# Side-chain swaps in an antibody Fv directed at a DUF2007 domain

The target is a DUF2007 domain-containing protein from a candidate division WOR-3 bacterium, and the sequence used may represent one domain of it.

Target sequence: MALKVLYKPKSEIEAITIQSFLESIGIKAFIRSYDLPYFDGIAKMMKAHWGEILVAEEDFEKANEFLKEFLSEKND

The binder is an antibody Fv, with each chain numbered sequentially.

Starting heavy and light chains: VH: QVQLVESGAEVKKPGSSVKVSCKASGGTLYRDYISWVRQAPGQGPEWMGGIVSKHGLIKYAPKFQGRVTITADDFAGTVYMELSSLRSEDTAMYYCAKTNYRKLRIYMDVWGKGTTVTVSS VL: QSVLTQPPSVSAAPGQKVTISCSGSSSEYWLAPLSWYQQLPGTAPKLLIYDGTKRHSGIPDRFSGSKSGTSATLGITGLQTGDEADYYCGTVDASLSTPWVFGGGTKLTVL

Predicted structure:
């Protein structure tokens, strides 16, 4: 199974919240944190994102469309 | 205000199946995340599964996997829940609920009135 | 079998305040999407609070939600006899085999 990066959350809570939402409707999601021990110094100085959310390649289009709706807000 | 309406109450024998419908007043459910939730007498709500018809997404709770089927008729604007191999423990109020899922928020903001399924021998 | 634990009942006189707790695991991730529902006798559940703390449209501000540690709390002030109902917390949690979970409920009696 090939995994593809769907989204880069800014916090662990955001990552788990999105994973829970995707899995609530049947999309298996995987989380990979940038906060590994040997990256701590670099992450502390340069961090824009907490990690990655990944899905199977065959699920990417459905997951991405659902996630866009999930994250959507209108800029007015 | 959107309202959800389930089909009428049913009395069923053990071993049979029931199919409950859910329809929105004044619209379709095609783009909506619709959940099915049941509530046995004196118990809390229990999620059975959900569907987002637009994306072809369906999920069942493990407890009901193999007995529950959730489908949609997009032309009729209707979502269905079918529960097979009924047992007395399946006697409950059955609800459809619209799940809001925007701006990283997820909650059930519109509930149907519910329908009773009674399983008796 | 409820993963979310609520007290089975609470009571207070009209005009007083009550709180209803909802407790999960030691993790706090389930608190972010947590919602509270009111179920009046013979009716369907109605959304009160979403995101743990935010009131749904049309809900009076005597209903409030808060989060602390691994616990969530629904507060109701100025109790009215019409508040007599069952109250449920609910959430999504990827760590569970069933994505949506609800508490077992709390019966509020207004004496």
């Amino acid at each position: 199974m090939a995994l593809k990066v769907l989204y880069k959350p800014k916090s662990e809570i955001e990552a788990i919240t999105i994973q829970s939402f995707l899995e609530s409707i049947g999309i298996k999601a995987f989380i990979r944190s940038y906060d590994l021990p040997y990256f701590d110094g670099i992450a502390k100085m340069m961090k824009a994102h907490w990690g990655e959310i990944l899905v199977a390649e065959e699920d990417f289009e459905k997951a991405n469309e659902f996630l866009k709706e999930f994250l959507s807000e209108k800029n007015d | 205000q959107v309202q959800l309406v389930e089909s009428g109450a049913e009395v069923k024998k053990p071993g049979s199946s029931v199919k409950v419908s859910c329809k929105a007043s004044g619209g379709t459910l095609y783009r909506d995340y619709i959940s099915w939730v049941r509530q046995a007498p004196g118990q809390g709500p229990e999620w059975m599964g959900g569907i987002v018809s637009k994306h072809g997404l369906i999920k069942y709770a493990p407890k009901f996997q193999g007995r529950v089927t959730i489908t949609a008729d997009d032309f009729a604007g209707t979502v269905y829940m079918e529960l097979s191999s009924l047992r007395s423990e399946d006697t409950a109020m059955y609800y459809c609920a619209k799940t809001n899922y925007r701006k990283l928020r997820i909650y059930m903001d519109v509930w149907g009135k519910g329908t009773t399924v009674t399983v008796s021998s | 079998q409820s993963v979310l634990t609520q007290p089975p009942s609470v009571s207070a006189a009209p005009g007083q305040k009550v709180t209803i707790s909802c407790s999960g695991s030691s993790s706090e991730y389930w608190l972010a999407p947590l919602s509270w529902y009111q179920q009046l006798p013979g009716t369907a559940p109605k959304l009160l609070i979403y995101d743990g703390t935010k009131r749904h449209s049309g809900i009076p501000d005597r209903f409030s939600g808060s989060k602390s540690g691994t616990s969530a709390t629904l507060g109701i002030t100025g109790l009215q006899t019409g508040d007599e109902a069952d109250y449920y917390c609910g959430t999504v949690d990827a760590s569970l085999s069933t994505p949506w979970v609800f508490g077992g409920g709390t019966k509020l009696t207004v004496l």

The target site comprises two helical stretches, roughly Glu12 to Ile25 and Lys62 to Leu71, with adjoining loops. It combines hydrophobic residues, including Phe21, Ile25, Phe66 and Phe70, with several glutamates. All structures and effects described here are computed by comparing predicted interfaces, and none is measured. Each variant is built on, and judged against, the best design so far, termed the current lead.

## 1. Heavy position 52

In the heavy Val52Ile variant, the binder's predicted hold on the target is much weaker. The valine, in CDR-H2, rests against target Ile25 and Phe66, whereas the variant yields no reliable bound structure. One extra carbon may be more than this space accepts.

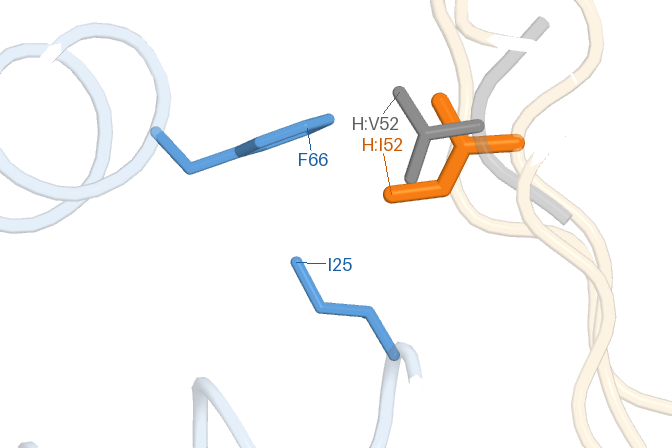
Heavy Val52Ile beside target Ile25 and Phe66, with the old side chain gray, the new one orange and target residues blue. In every panel, a dashed line is a polar contact in that particular model; the description keeps to bonds found in a majority of the models.

## 2. Heavy position 50

The modelled interaction between the target and the heavy Gly50Arg variant suffers severely. This CDR-H2 glycine makes no lasting target contact, yet with arginine the complex cannot be placed with confidence. A long, charged side chain probably crowds a position that previously held none.

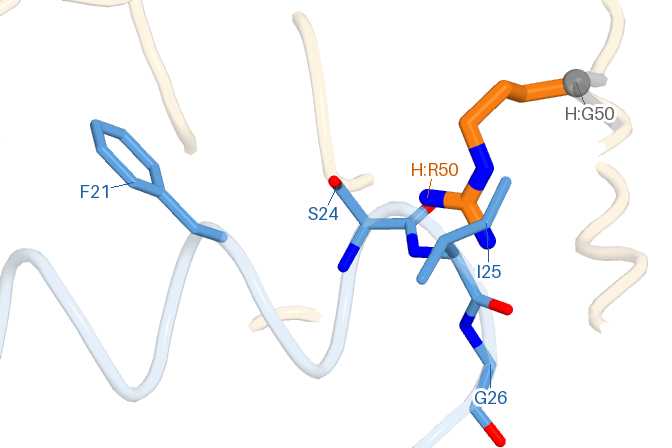
Heavy Gly50Arg, overlaid on the earlier pose, near target Phe21, Ser24 and Ile25.

## 3. CDR-H3, CDR-L1 and CDR-L3

Given heavy Arg102Lys and Arg105Trp with light Tyr29Arg and Pro99Thr, the variant is expected to fall short of the current lead in binding the target. In the lead, heavy Arg102 lies against target Glu69, heavy Arg105 grazes target Phe70, and light Pro99 meets target Ser24. Light Tyr29 has no steady partner. The new binding mode is uncertain, and no single swap can be blamed.

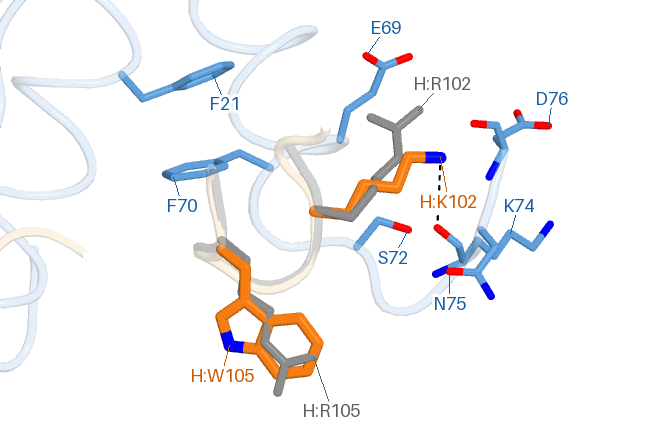
Heavy Arg102Lys and Arg105Trp near target Glu69 and Phe70.

## 4. The heavy CDRs and CDR-L1

In the presence of heavy Tyr33Asp, Leu57Glu and Leu104Ile with light Ala32Val, predicted binding appears greatly diminished. Heavy Tyr33 originally hydrogen-bonds to target Ser24, heavy Leu57 covers target Ile27 and Phe66, and heavy Leu104 nestles among target Glu14, Ile18, Phe70 and Leu71. Light Ala32 only brushes target Thr17.

No dependable complex emerges. Carboxylates beside hydrophobic surface and altered branching at heavy position 104 are plausible but inseparable causes.

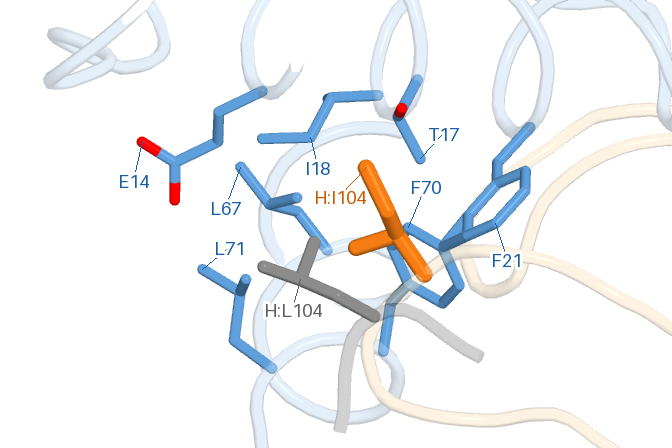
Heavy Leu104Ile, overlaid on the earlier pose, among target Glu14, Ile18, Phe70 and Leu71.

## 5. CDR-H3 and CDR-L3

In the variant combining heavy Arg102His, Leu104Thr and Arg105Glu with light Ala94Gln, the computed hold on the target is far weaker. Light Ala94 had touched target Gln19 and Ser20, hydrogen-bonding to the serine through its backbone. The variant's placement is unresolved. Shrinking the heavy Leu104 anchor and removing positive charge near an acidic surface could both contribute.

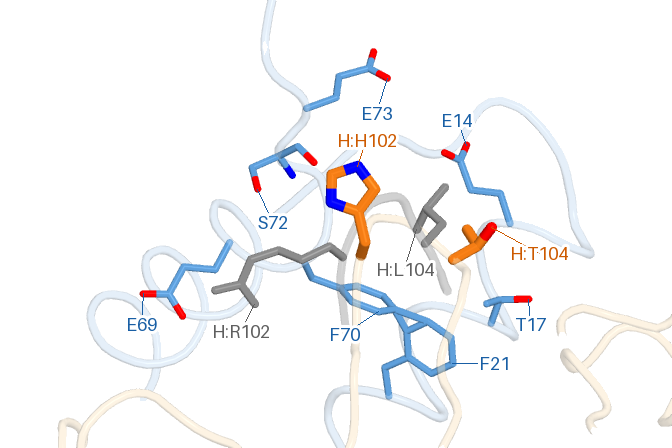
Heavy Leu104Thr and Arg102His, overlaid on the earlier pose, near target Glu14, Glu69 and Phe70.

## 6. CDR-H3 and CDR-L3

The predicted interaction between the target and the variant bearing heavy Tyr101Leu and Arg105Lys with light Ala94Gly and Leu96Ser suffers heavily. Heavy Tyr101 lies against target Phe66 and Phe70 and hydrogen-bonds to target Glu69, while light Leu96 has no regular contact. Leucine offers neither ring nor hydroxyl, but with four swaps and no trustworthy structure, its share of the loss is unknown.

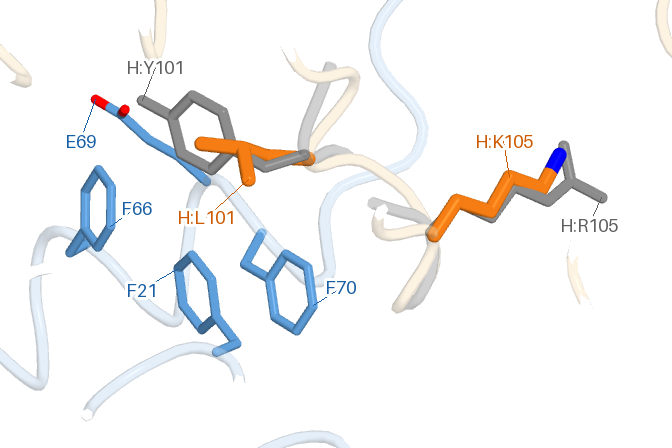
Heavy Tyr101Leu and Arg105Lys near target Phe66, Glu69 and Phe70.

## 7. Light position 99

Given light Pro99Leu, the variant is expected to bind the target less well than the current lead. The proline sits against target Ser24, and the leucine variant has no well-defined pose. Proline's compact ring may fit this spot while also holding CDR-L3 in shape.

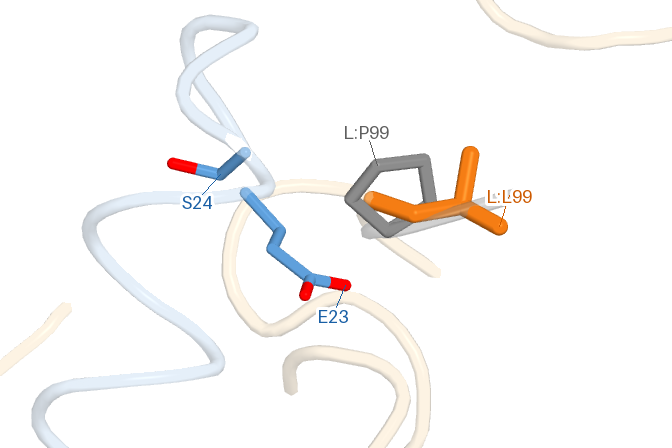
Light Pro99Leu, overlaid on the earlier pose, beside target Glu23 and Ser24.

## 8. CDR-H2, CDR-H3 and CDR-L3

In the presence of heavy His55Gln, Gly56Gln and Ile106Tyr with light Pro99Leu, modelled binding appears sharply diminished. In the lead, heavy His55 contacts target Glu65 and Phe66, heavy Ile106 meets target Phe21, and heavy Gly56 makes no stable contact. Again, the complex is uncertain. Light Pro99Leu is unfavorable alone, and the larger loss suggests an added cost among the heavy-chain swaps.

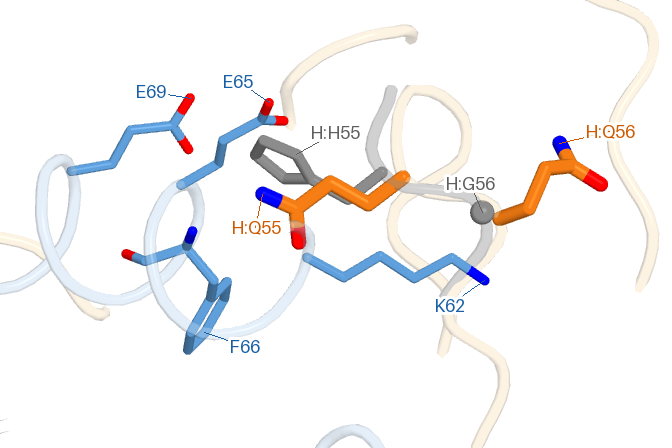
Heavy His55Gln and Gly56Gln, overlaid on the earlier pose, near target Lys62, Glu65 and Phe66.

## 9. Heavy position 58

In the heavy Ile58Thr variant, the predicted hold on the target is much stronger. Both residues merely skim target Ile25 and Gly26, so the contacts do not explain the gain. A smaller, polar side chain may suit CDR-H2 itself. This variant becomes the current lead.

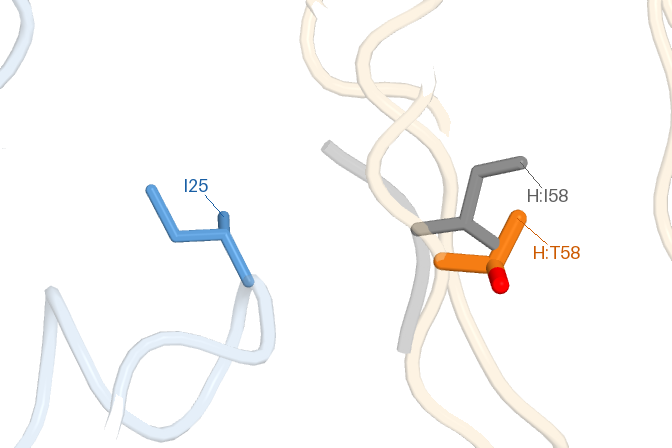
Heavy Ile58Thr near target Ile25.

## 10. Heavy position 99

The computed interaction between the target and the heavy Thr99Val variant benefits. Neither residue touches the target consistently. Valine replaces a hydroxyl with a methyl group and might steady CDR-H3 from within, although the contacts offer no explanation. The swap is carried forward with heavy Thr58.

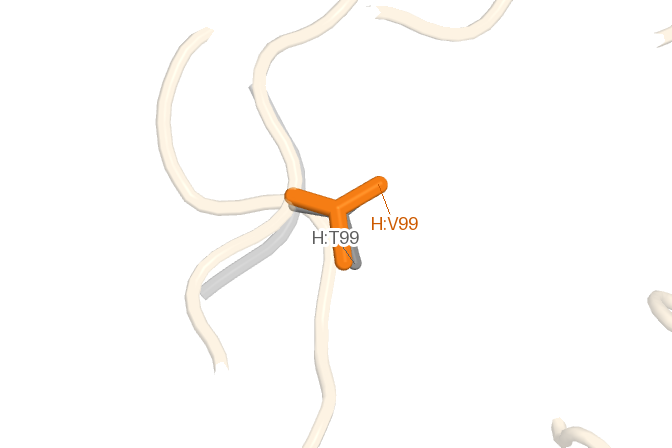
Heavy Thr99Val, with no target residue close enough to be drawn.

## 11. Heavy position 56

Given heavy Gly56Asp, the variant is expected to roughly equal the current lead in binding the target. Aspartate, like glycine, forms no steady target contact, which may explain the tolerance. Elsewhere, heavy Lys59 gains contact with target Ile25, and heavy Asp109 no longer lies near the like-charged target Asp76. The swap is not retained.

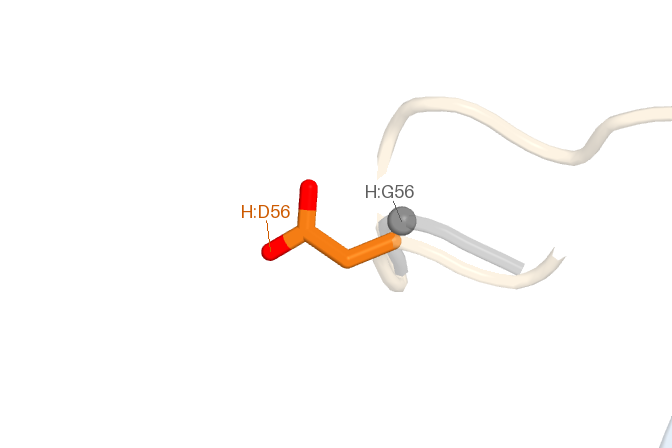
Heavy Gly56Asp, with no target residue within drawing range.

## 12. CDR-H1 and CDR-H2

In the presence of heavy Tyr33Val, His55Asp, Leu57Phe and Thr58Phe, predicted binding appears greatly diminished. Heavy Tyr33 touches target Phe21, Ser24 and Ile25 and hydrogen-bonds to the serine, whereas valine keeps only the Ile25 contact. Heavy Asp55 trades a hydrogen bond to target Glu65 for a salt bridge with target Lys62, which heavy Phe57 also reaches. Heavy Phe58 remains peripheral.

Among other shifts, heavy Lys54 loses its salt bridge to target Glu65. The lost polar bonds may outweigh the new contacts, but no swap is isolated.

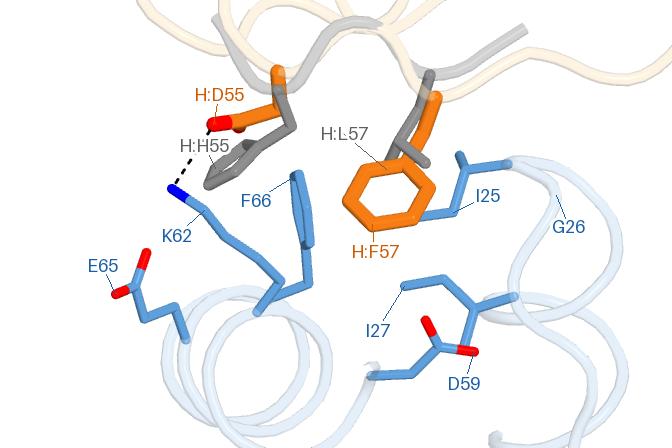
Heavy Leu57Phe and His55Asp near target Ile27, Lys62, Glu65 and Phe66.

## 13. Heavy position 59

In the heavy Lys59Tyr variant, the modelled hold on the target is far weaker. Lysine lies along target Ser24 and Gly26, while tyrosine retains only the glycine contact. Heavy His55 gains packing against target Glu65 without making up the loss. A flexible, positive side chain probably suits this helix end better than a rigid ring.

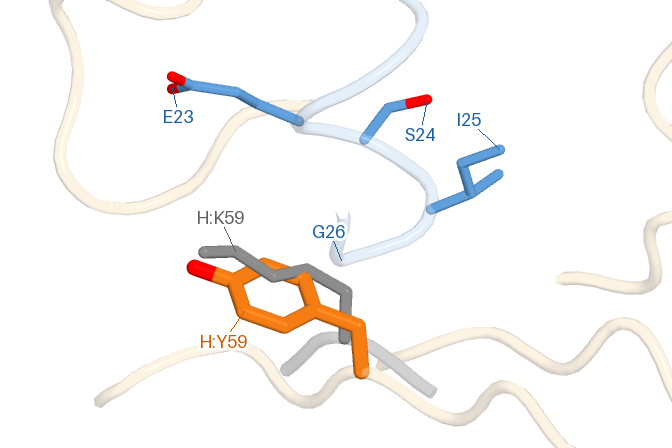
Heavy Lys59Tyr beside target Ser24 and Gly26.

## 14. CDR-H2, CDR-H3, CDR-L2 and CDR-L3

The predicted interaction between the target and the variant carrying heavy Leu57Ala and Asn100Tyr with light Gly52Ala and Asp93Ser benefits. Heavy Ala57 gives up target Ile27 but still touches target Phe66. At heavy position 100, the hydrogen bond moves from target Asp76 to Asn75. Light position 52 still has no steady contact, and light position 93 still grazes target Ser20.

Contacts also shift elsewhere: for example, heavy Ile106 gains target Phe70 and heavy Val52 loses target Ile25. The improvement belongs to the set, and all four swaps enter the current lead.

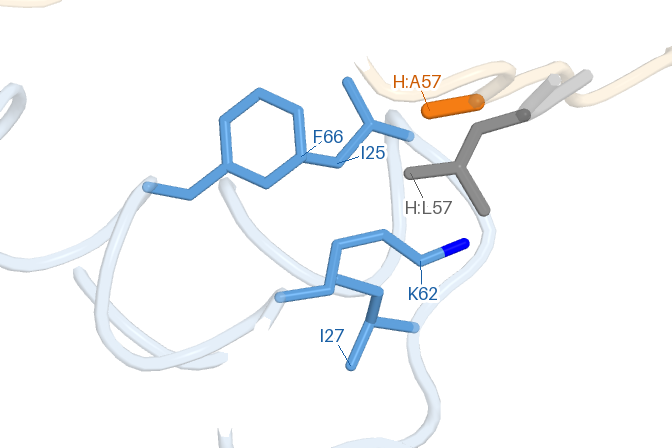
Heavy Leu57Ala near target Ile27 and Phe66.

## 15. Heavy position 52

Given heavy Val52Ala, the variant is expected to bind the target about as well as the current lead. Alanine preserves the contact with target Phe66, although heavy His55 loses its hydrogen bond and packing with target Glu65. Together with the isoleucine result in an earlier background, this suggests that the position tolerates shrinking better than growth. Valine is kept.

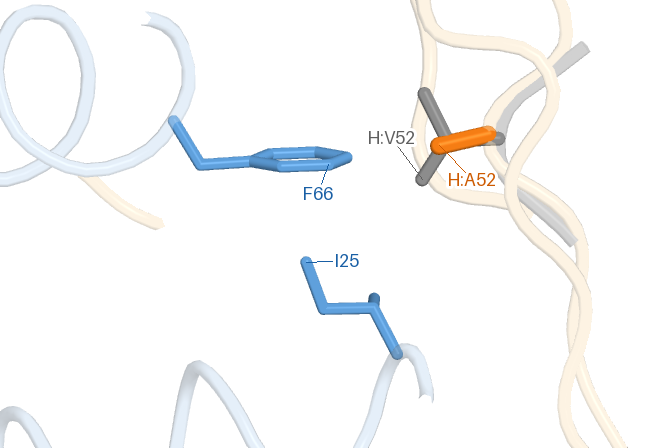
Heavy Val52Ala near target Ile25 and Phe66.

## 16. Light position 31

In the presence of light Leu31Asp, computed binding appears essentially unaffected. The CDR-L1 leucine touches target Glu12, Ile13 and Ile16, while aspartate packs only against Ile13 and brings a like charge near Glu12. A new salt bridge between heavy Lys98 and target Asp76 may compensate. Leucine stays.

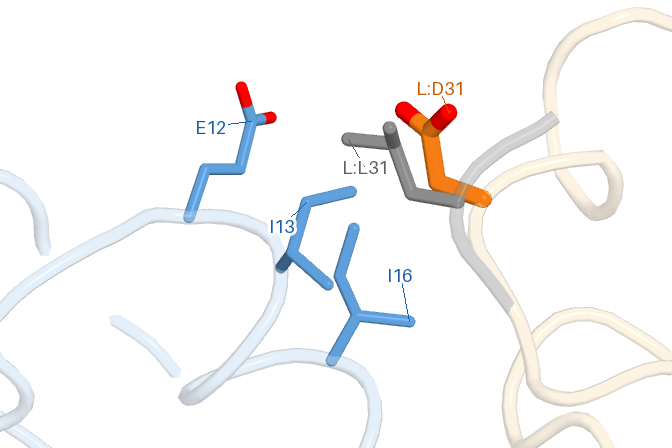
Light Leu31Asp beside target Glu12, Ile13 and Ile16.

## The final design and what the target favors

The best design is variant 14, which carries heavy Leu57Ala, Ile58Thr, Thr99Val and Asn100Tyr with light Gly52Ala and Asp93Ser. Its interface is modelled with confidence, and it is predicted to bind far better than the starting Fv.

Final heavy and light chains: VH: QVQLVESGAEVKKPGSSVKVSCKASGGTLYRDYISWVRQAPGQGPEWMGGIVSKHGATKYAPKFQGRVTITADDFAGTVYMELSSLRSEDTAMYYCAKVYYRKLRIYMDVWGKGTTVTVSS VL: QSVLTQPPSVSAAPGQKVTISCSGSSSEYWLAPLSWYQQLPGTAPKLLIYDATKRHSGIPDRFSGSKSGTSATLGITGLQTGDEADYYCGTVSASLSTPWVFGGGTKLTVL

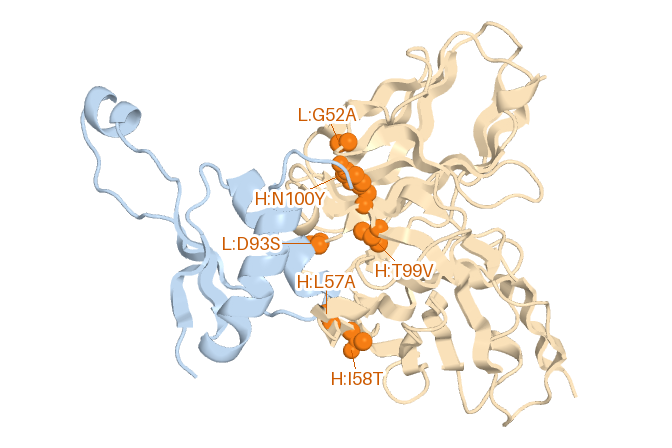
The final complex, with the target pale blue, the binder pale orange and side chains that differ from the start as orange spheres.

The predictions favor keeping the central contacts. Heavy Tyr33 and Tyr101 pair aromatic packing with hydrogen bonds to target Ser24 and Glu69, respectively. Heavy Leu104 and Ile106 supply aliphatic surface around target Phe70, to which heavy Lys103 and Leu104 also form backbone hydrogen bonds. Heavy Lys54 and His55 provide polar partners for target Glu69 and Glu65. These roles are read from the structures, since none of these residues is varied alone.

Single swaps give firmer guidance. The predictions favor glycine at heavy 50, a small aliphatic residue at heavy 52, lysine at heavy 59 and proline at light 99. At the margins, they prefer threonine at heavy 58 and valine at heavy 99, while aspartate at heavy 56 or light 31 brings no advantage. The clearest thing to avoid is added bulk at heavy 50, 52 and 59, where CDR-H2 approaches the target surface running from Ser24 to Gly26 and across to Phe66.